Reading the interface of a minibinder against a PadR domain

The starting design is a helical minibinder of 87 residues that rests its first and fourth helices against a transcription regulator PadR N-terminal domain-containing protein from the TACK group. All structures and binding changes described here are computational predictions, not experimental observations.

Target sequence: MREKLREVQIKLMRGLLDLVILQFLNVKPMHGYSIITSIRKNFGVYFGPSTIYPLLGVLEEKGYIKSKWDLNNDRPKKVYSLTPEGSNLLNGTEESLNHICRRLTSIGLNRIPINTYNCTPNQPEKVT

Starting design: MSEELKEKRMEALSLIYAFEDEGKDPILENLMERAGLKKEYRAIAAYIKEEVEDIKLLDELFQRLMEIADRLEELYEEEQRKRRERQ

The two are predicted to dock like this:
């Protein structure tokens, strides 16, 4: 049970990474590795730079985030920040997620038995 | 140095320096050593910190750094799972 829930959590987080990145940058500008460590800290899931950095690149290419170099101390760090378009996307995406969650709950409450094998060990049930 | 090469090198350095700041964590340092990744990481980081001229090689080494970082995140998660199971 715990291993299966962990697997589902990882799948959910992978689908939400754009939203999570935008929300972190809504709070403050961040460099790329700080986003990785913040995901680990806040959600207990691990996504490395091979996953996160291409997503940052796509978000920047589409104009939802922008970057600049922090060259202080001869240690370059690329710092990302949210754009107005990125803020609009964040707000719209949050509403879409809320709607999906409400819809899933509604579908679950209307569950109707269909033609399925009986799951009880020794007593098949008739299904129409 | 071409503008493309300069940009790619700065991206690789950014990962290296961010990783070194994180690497002060004793758990991550131990994991890198146990996984046999320490020598390879140090060799790659030293080469990129020097004046690199070959953009194809730089791309390959940057990809390898990202793979090392990914592997360490996986090992870190495994270590934390083992600690929760023991407690």
């Amino acid at each position: 049970m715990r291993e299966k829930l962990r697997e589902v959590q990882i799948k959910l987080m992978r689908g939400l990474l754009d939203l999570v990145i935008l929300q972190f940058l809504n709070v403050k500008p961040m460099h790329g590795y700080s986003i990785i460590t913040s995901i680990r800290k806040n959600f207990g899931v691990y996504f490395g730079p091979s996953t996160i950095y291409p997503l940052l690149g796509v978000l920047e290419e589409k104009g939802y985030i922008k970057s600049k170099w922090d060259l202080n101390n001869d240690r370059p760090k690329k710092v990302y920040s949210l754009t107005p378009e990125g803020s609009n996307l964040l707000n719209g995406t949050e509403e879409s997620l809320n709607h999906i969650c409400r819809r899933l709950t509604s579908i679950g409450l209307n569950r109707i038995p269909i033609n399925t094998y009986n799951c009880t060990p020794n007593q098949p049930e008739k299904v129409t | 140095m071409s503008e493309e090469l300069k940009e790619k090198r700065m991206e690789a350095l950014s990962l290296i320096y961010a990783f070194e700041d994180e690497g002060k964590d004793p758990i991550l340092e131990n994991l890198m050593e146990r996984a046999g990744l320490k020598k390879e990481y140090r060799a790659i980081a030293a080469y990129i910190k020097e004046e690199v001229e070959d953009i194809k090689l730089l791309d390959e080494l940057f990809q390898r750094l990202m793979e090392i970082a990914d592997r360490l995140e996986e090992l870190y998660e495994e270590e934390q799972r083992k600690r929760r199971e023991r407690q």

On the binder's first helix, Met10, Glu11 and Ser14 gather around target Trp69, Tyr17 lies against target Arg75 and Pro76, and Leu15, Ala18, Phe19 and Glu22 meet target Tyr33. On the fourth helix, Met66, Ala69 and Asp70 cover target Gly48 to Ser50, while Glu73 and Tyr76 reach target Arg40. Each variant is compared with its parent, the best design so far, which is initially the starting design. Residues belong to the binder unless marked as the target's.

The bottom line on Glu22Trp is that predicted binding is unaffected. The glutamate on the first helix touches target Tyr33 and Thr37. Tryptophan leaves the threonine but stays against the tyrosine and hydrogen bonds to it. This looks like an even trade, and the parent stays.

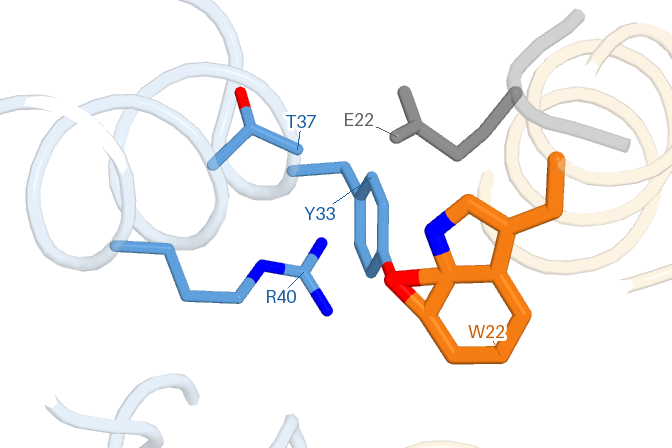
Glu22Trp beside target Tyr33, Thr37 and Arg40, with the old side chain in gray, the new one in orange and target residues in blue. Only one of the repeated predictions is pictured each time, with dashes for its possible hydrogen bonds; the discussion ignores those that don't recur across predictions.

With Asp70Val, predicted binding suffers. Asp70, on the fourth helix, hydrogen bonds to both the backbone and side chain of target Ser50. Valine has no polar group to do this and only grazes the serine, and the binder shifts on the target. The aspartate probably helps fix the helix in place, and it is retained.

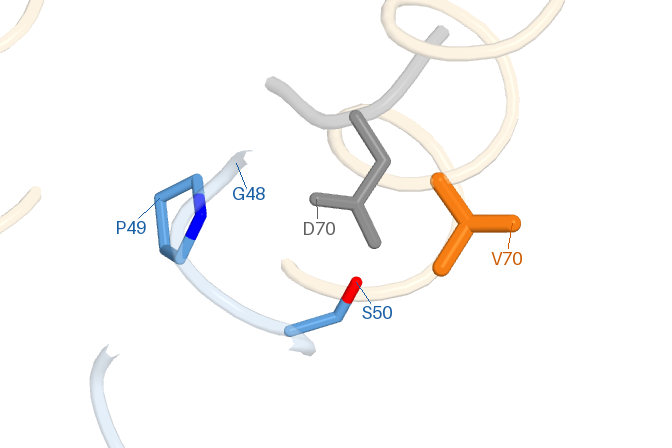
Asp70Val with target Gly48, Pro49 and Ser50.

Ser14Phe/Met66Gln is probably a worse binder. In the parent, Ser14 touches target Trp69 and hydrogen bonds to the backbone of target Lys78, while Met66 covers target Pro49 and Ser50. The variant cannot be placed reliably on the target. A bulky ring might crowd the first site, or a polar amide might suit the second poorly, but the pair does not tell us which. Both edits are dropped.

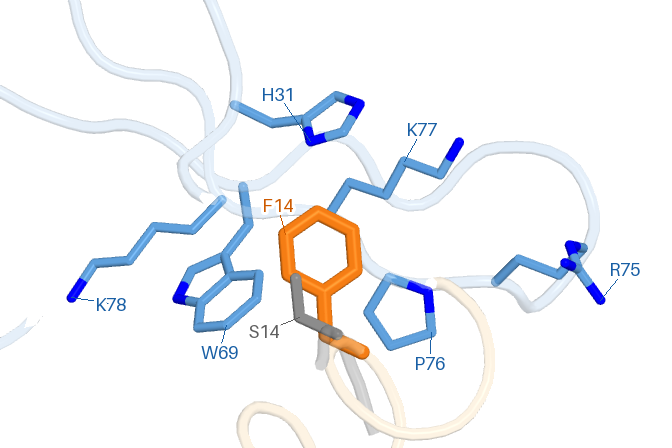
Ser14Phe, overlaid on the parent's pose, near target Trp69, Pro76 and Lys78.

In comparison to the parent, Ser14Arg/Tyr76Thr shows a large loss of predicted affinity. Again there is no dependable bound structure. Arginine would bring length and positive charge close to target Lys78, while threonine removes the fourth-helix ring that rests on target Arg40 and Tyr46. Either could be responsible, and neither is kept.

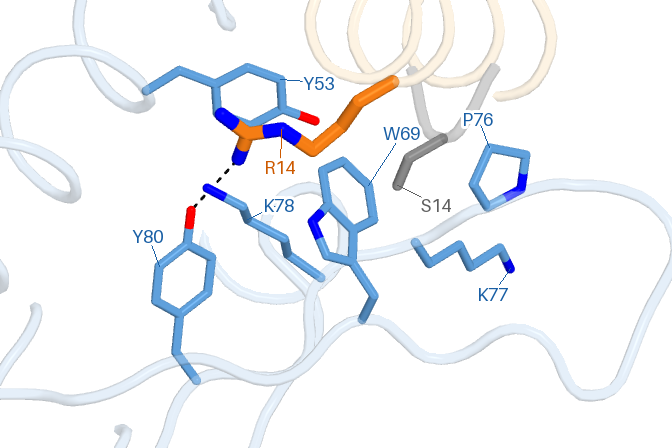
Ser14Arg among target Trp69, Pro76, Lys77 and Lys78.

What Gln63Glu does to predicted binding is essentially nothing. Neither side chain at this fourth-helix position makes a lasting contact with the target, so the added charge presumably has nothing to act on. The parent stays.

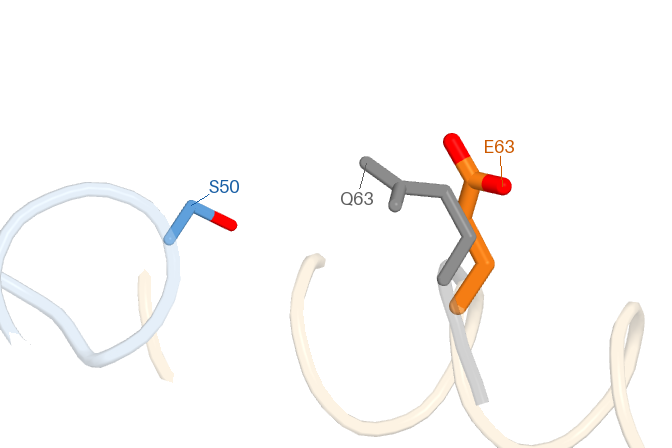
Gln63Glu and target Ser50.

The Tyr17Arg variant is expected to bind more weakly than the parent. Tyrosine lays its ring against the loop holding target Arg75 and Pro76. Arginine instead hydrogen bonds to target Asn73 and the backbone of target Arg75, but sits close to the like charge of target Lys77. Ser14 also loses its backbone hydrogen bond. The new bonds apparently do not repay these costs, so tyrosine remains.

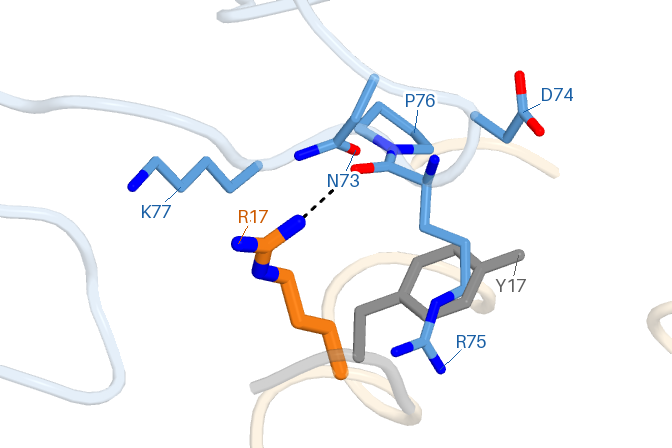
Tyr17Arg beside target Asn73, Arg75, Pro76 and Lys77.

The bottom line on Met66Asn/Tyr76Asp is much poorer predicted binding. Both edits replace large fourth-helix side chains with short polar ones, and no trustworthy pose emerges. Losing the cover over target Pro49 and Tyr46 is a plausible cause, though the blame cannot be divided. The pair is set aside.

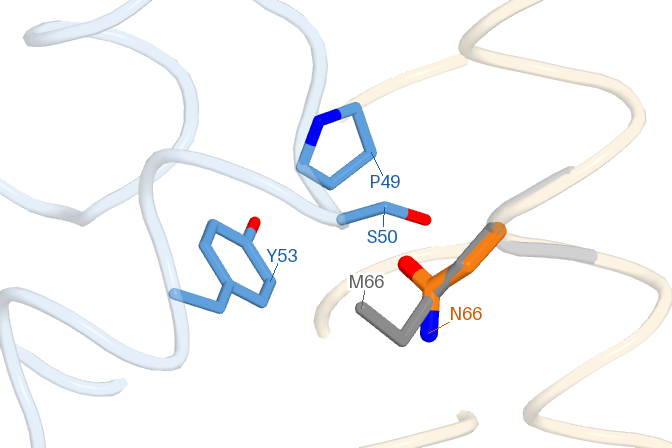
Mutated position Met66Asn, overlaid on the parent's pose, with target Pro49, Ser50 and Tyr53.

With Glu73Ile, predicted binding is unaffected. The glutamate forms a salt bridge with target Arg40 and a hydrogen bond with target Tyr33. Isoleucine gives these up and leans on target Tyr46, while Glu7 gains a salt bridge with target Lys78. The gains and losses seem to cancel, and Glu73 stays.

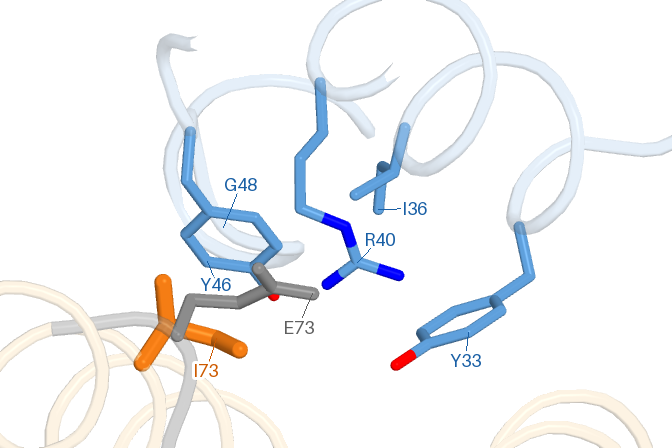
Glu73Ile among target Tyr33, Arg40 and Tyr46.

Phe19His is probably a far worse binder. Phe19 touches target Tyr33 from the first helix, and with the smaller, more polar histidine the binding arrangement becomes uncertain. That contact alone hardly explains so large a change; the phenylalanine may also support the binder's own fold. It is retained.

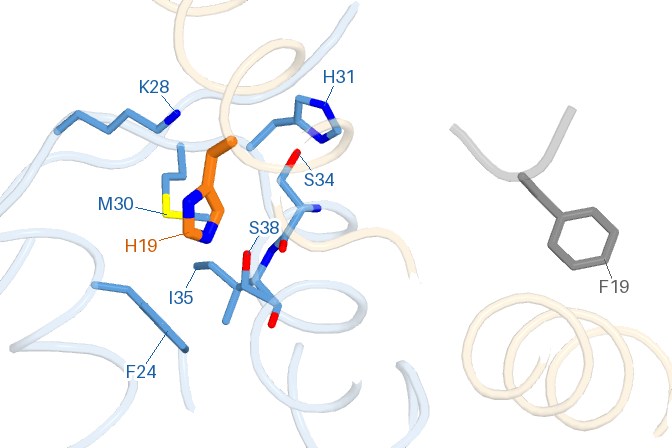
Phe19His, overlaid on the parent's pose, near target Met30, His31 and Ser34.

In comparison to the parent, Ser14Ala/Arg81Ala shows a gain in predicted affinity. Alanine at 14 keeps the contact with target Trp69 but gives up the hydrogen bond to the backbone of target Lys78, and Met66 now reaches target Tyr53. Position 81, on the fourth helix, has no persistent target contact before or after. A small nonpolar side chain beside the tryptophan would fit all the variants at 14, but each carries a second edit, so the credit stays with the pair. This variant becomes the parent.

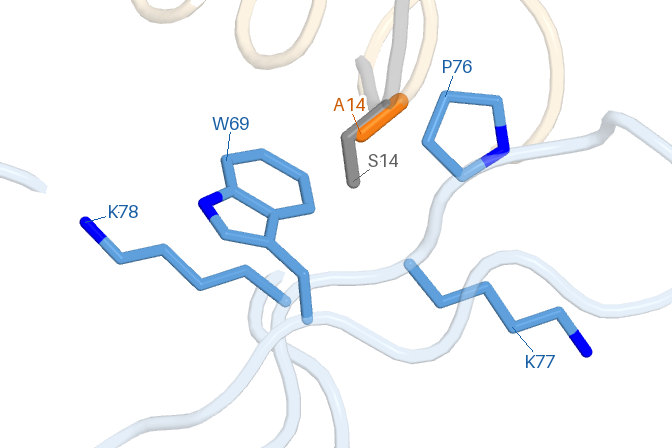
Ser14Ala with target Trp69, Pro76 and Lys78.

What Ala18Ser does to predicted binding is reduce it. Both residues touch target Tyr33, and although Asp25 gains a salt bridge with target Arg40, Met66 loses target Tyr53. A hydroxyl is costly to take out of water unless it finds a partner, which may explain why serine suits this aromatic neighbor less well. The edit is dropped.

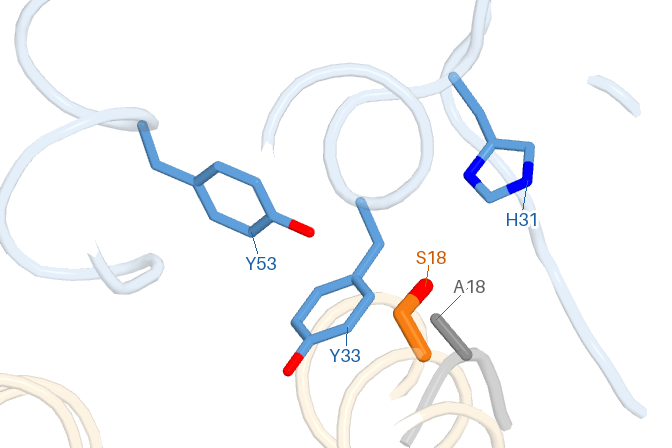
Ala18Ser beside target His31, Tyr33 and Tyr53.

The Glu73Asn variant is expected to bind on par with the parent. In this parent, Glu73 pairs with target Arg40 and lies along target Tyr46, Phe47 and Gly48. Asparagine loses the salt bridge but keeps target Tyr46 and hydrogen bonds to target Tyr33, while Asp70 gains a hydrogen bond to target Tyr46. These may compensate, and the parent is unchanged.

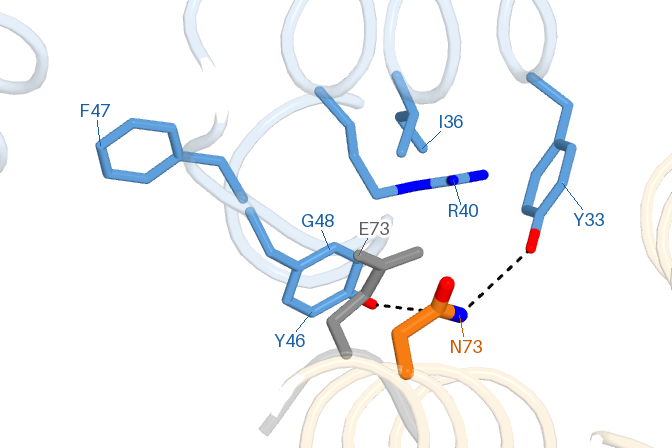
Glu73Asn among target Tyr33, Arg40, Tyr46 and Phe47.

The bottom line on Leu28Phe is improved predicted binding. On the second helix, leucine only brushes target Arg40, and phenylalanine only brushes target Tyr33. The clearer changes lie elsewhere: Glu20 forms a salt bridge with target Arg75, and Gln80 settles against target Tyr46. The larger ring may act indirectly by adjusting how the binder sits. It is carried into the new parent.

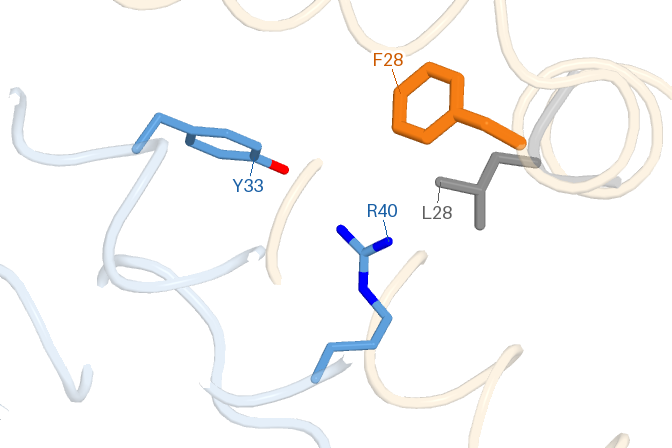
Leu28Phe with target Tyr33 and Arg40.

With Glu73Lys, predicted binding suffers badly. The salt bridge with target Arg40 gives way to two positive charges close together, and Tyr76 and Gln80 both lose touch with target Tyr46. Repulsion is a likely contributor, and the edit is discarded.

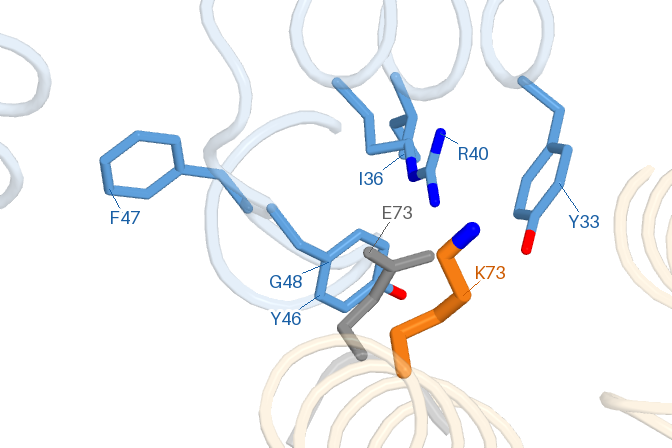
Glu73Lys beside target Arg40, Tyr46 and Phe47.

Glu73Met is probably a much worse binder. Methionine abandons target Arg40 and Tyr46 for target Tyr33, Ile36 and Pro49. Elsewhere, Ala14 loses target Trp69 and Phe19 loses target Tyr33. Since isoleucine and asparagine were tolerated in earlier parents, the missing charge is unlikely to be the whole reason; the rearranged packing may matter too. Glutamate stays.

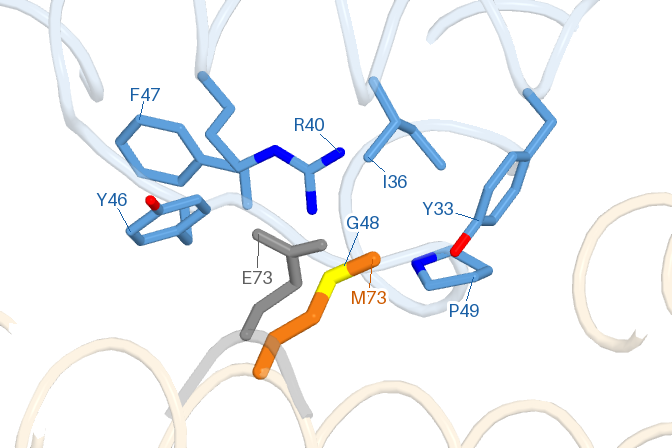
Glu73Met among target Tyr33, Ile36, Arg40, Tyr46 and Pro49.

In comparison to the parent, Gln87Trp shows a loss of predicted affinity. The glutamine at the binder's C-terminus makes only glancing contact with target Arg2, and tryptophan finds no steady partner. The contacts do not explain the loss, and the edit is not kept.

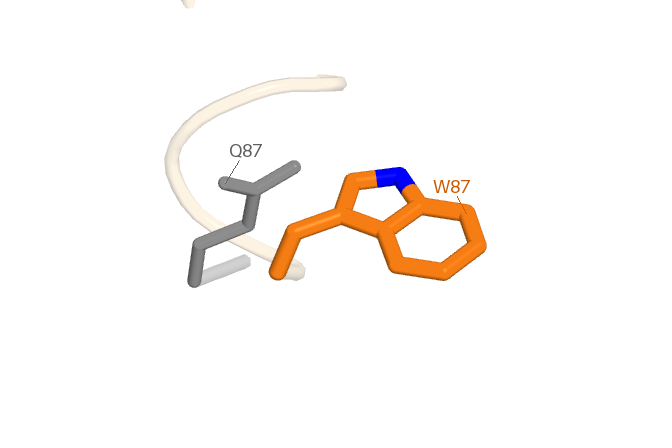
Gln87Trp, with the parent overlaid on the variant's pose and no target residue close enough to draw.

What Ala18Val does to predicted binding is improve it. Valine keeps the contact with target Tyr33 and offers more nonpolar surface. Its neighbors rearrange: Leu15 and Phe19 leave that tyrosine, Asp21 joins it, and Leu15 meets target Pro49. Glu7 gains a salt bridge with target Lys78, while Glu22 loses one with target Arg40. Together with the serine result, this suggests that position 18 favors a compact hydrophobic side chain. The variant becomes the parent.

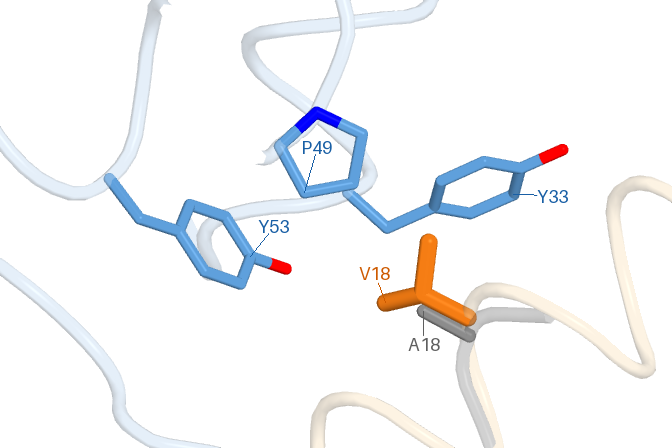
Ala18Val with target Tyr33, Pro49 and Tyr53, the parent overlaid on the variant's pose.

The Glu20Lys variant is expected to bind about as well as the parent. The first-helix glutamate pairs with target Arg75, whereas lysine has no stable target contact. Salt bridges exposed to water often contribute little, which may be the case here. The parent stays.

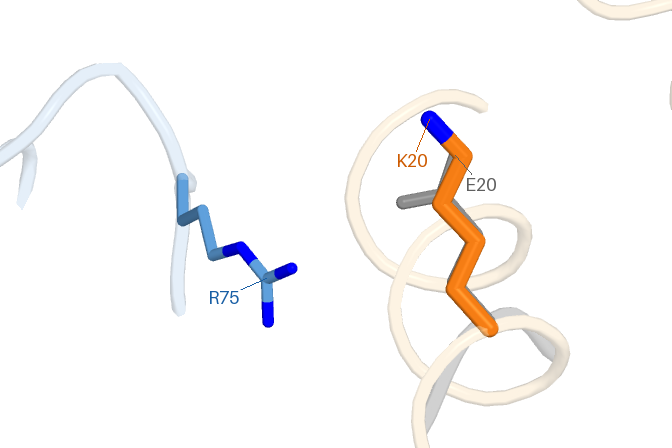
Glu20Lys and target Arg75.

The bottom line on Glu73Asp is much poorer predicted binding. In the current parent, Glu73 forms a salt bridge with target Arg14, lies against target Tyr46 and Phe47, and hydrogen bonds to target Ser50, Thr51 and the backbone of target Gly48. Aspartate, one carbon shorter, engages only target Arg40 and Tyr46, and Glu22 loses its hold on that tyrosine. The same charge apparently cannot reach the same network, so glutamate is retained.

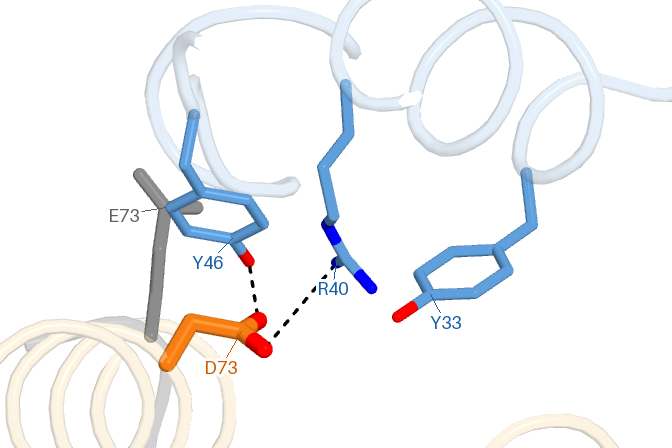
Glu73Asp with target Tyr33, Arg40 and Tyr46, the parent overlaid on the variant's pose.

The best design overall carries Ser14Ala/Ala18Val/Leu28Phe/Arg81Ala. It is predicted to bind far better than the starting design, and its interface is modelled with confidence.

Final design: MSEELKEKRMEALALIYVFEDEGKDPIFENLMERAGLKKEYRAIAAYIKEEVEDIKLLDELFQRLMEIADRLEELYEEEQAKRRERQ

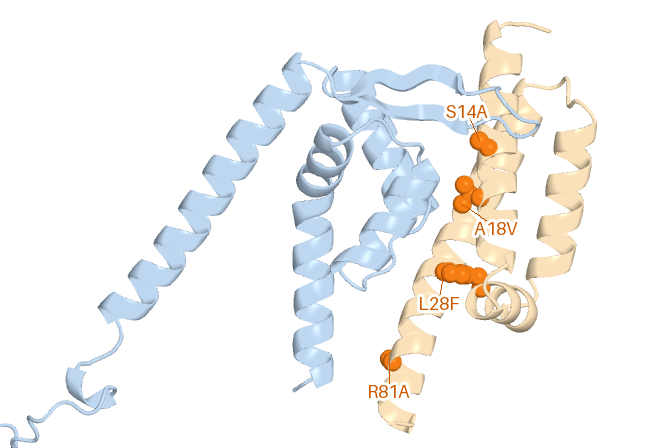
The whole final complex, with the target in pale blue, the binder in pale orange and the side chains that differ from the start as orange spheres.

Against this target, the predictions favor close nonpolar packing framed by acidic residues. On the first helix, that means a small residue at 14 beside target Trp69, valine at 18 against target Tyr33, and an aromatic ring at 17 on target Arg75 and Pro76. Phe19 is worth keeping even without a direct contact in the final model, and Phe28 ends up against target Tyr46. On the fourth helix, Met66 covers target Pro49 and Tyr76 rests on target Arg40 and Tyr46, though both were changed only in paired edits. Asp70 supplies hydrogen bonds to target Ser50, and no replacement beats glutamate at 73, which finally reaches target Arg14.

The predictions disfavor positive charge at 17 or 73, methionine or aspartate at 73, valine at 70, the polar replacements tried at 18 and 19, tryptophan at 87 and, less certainly, bulk at 14. Positions 20, 22 and 63 tolerate the changes tried but gain nothing from them.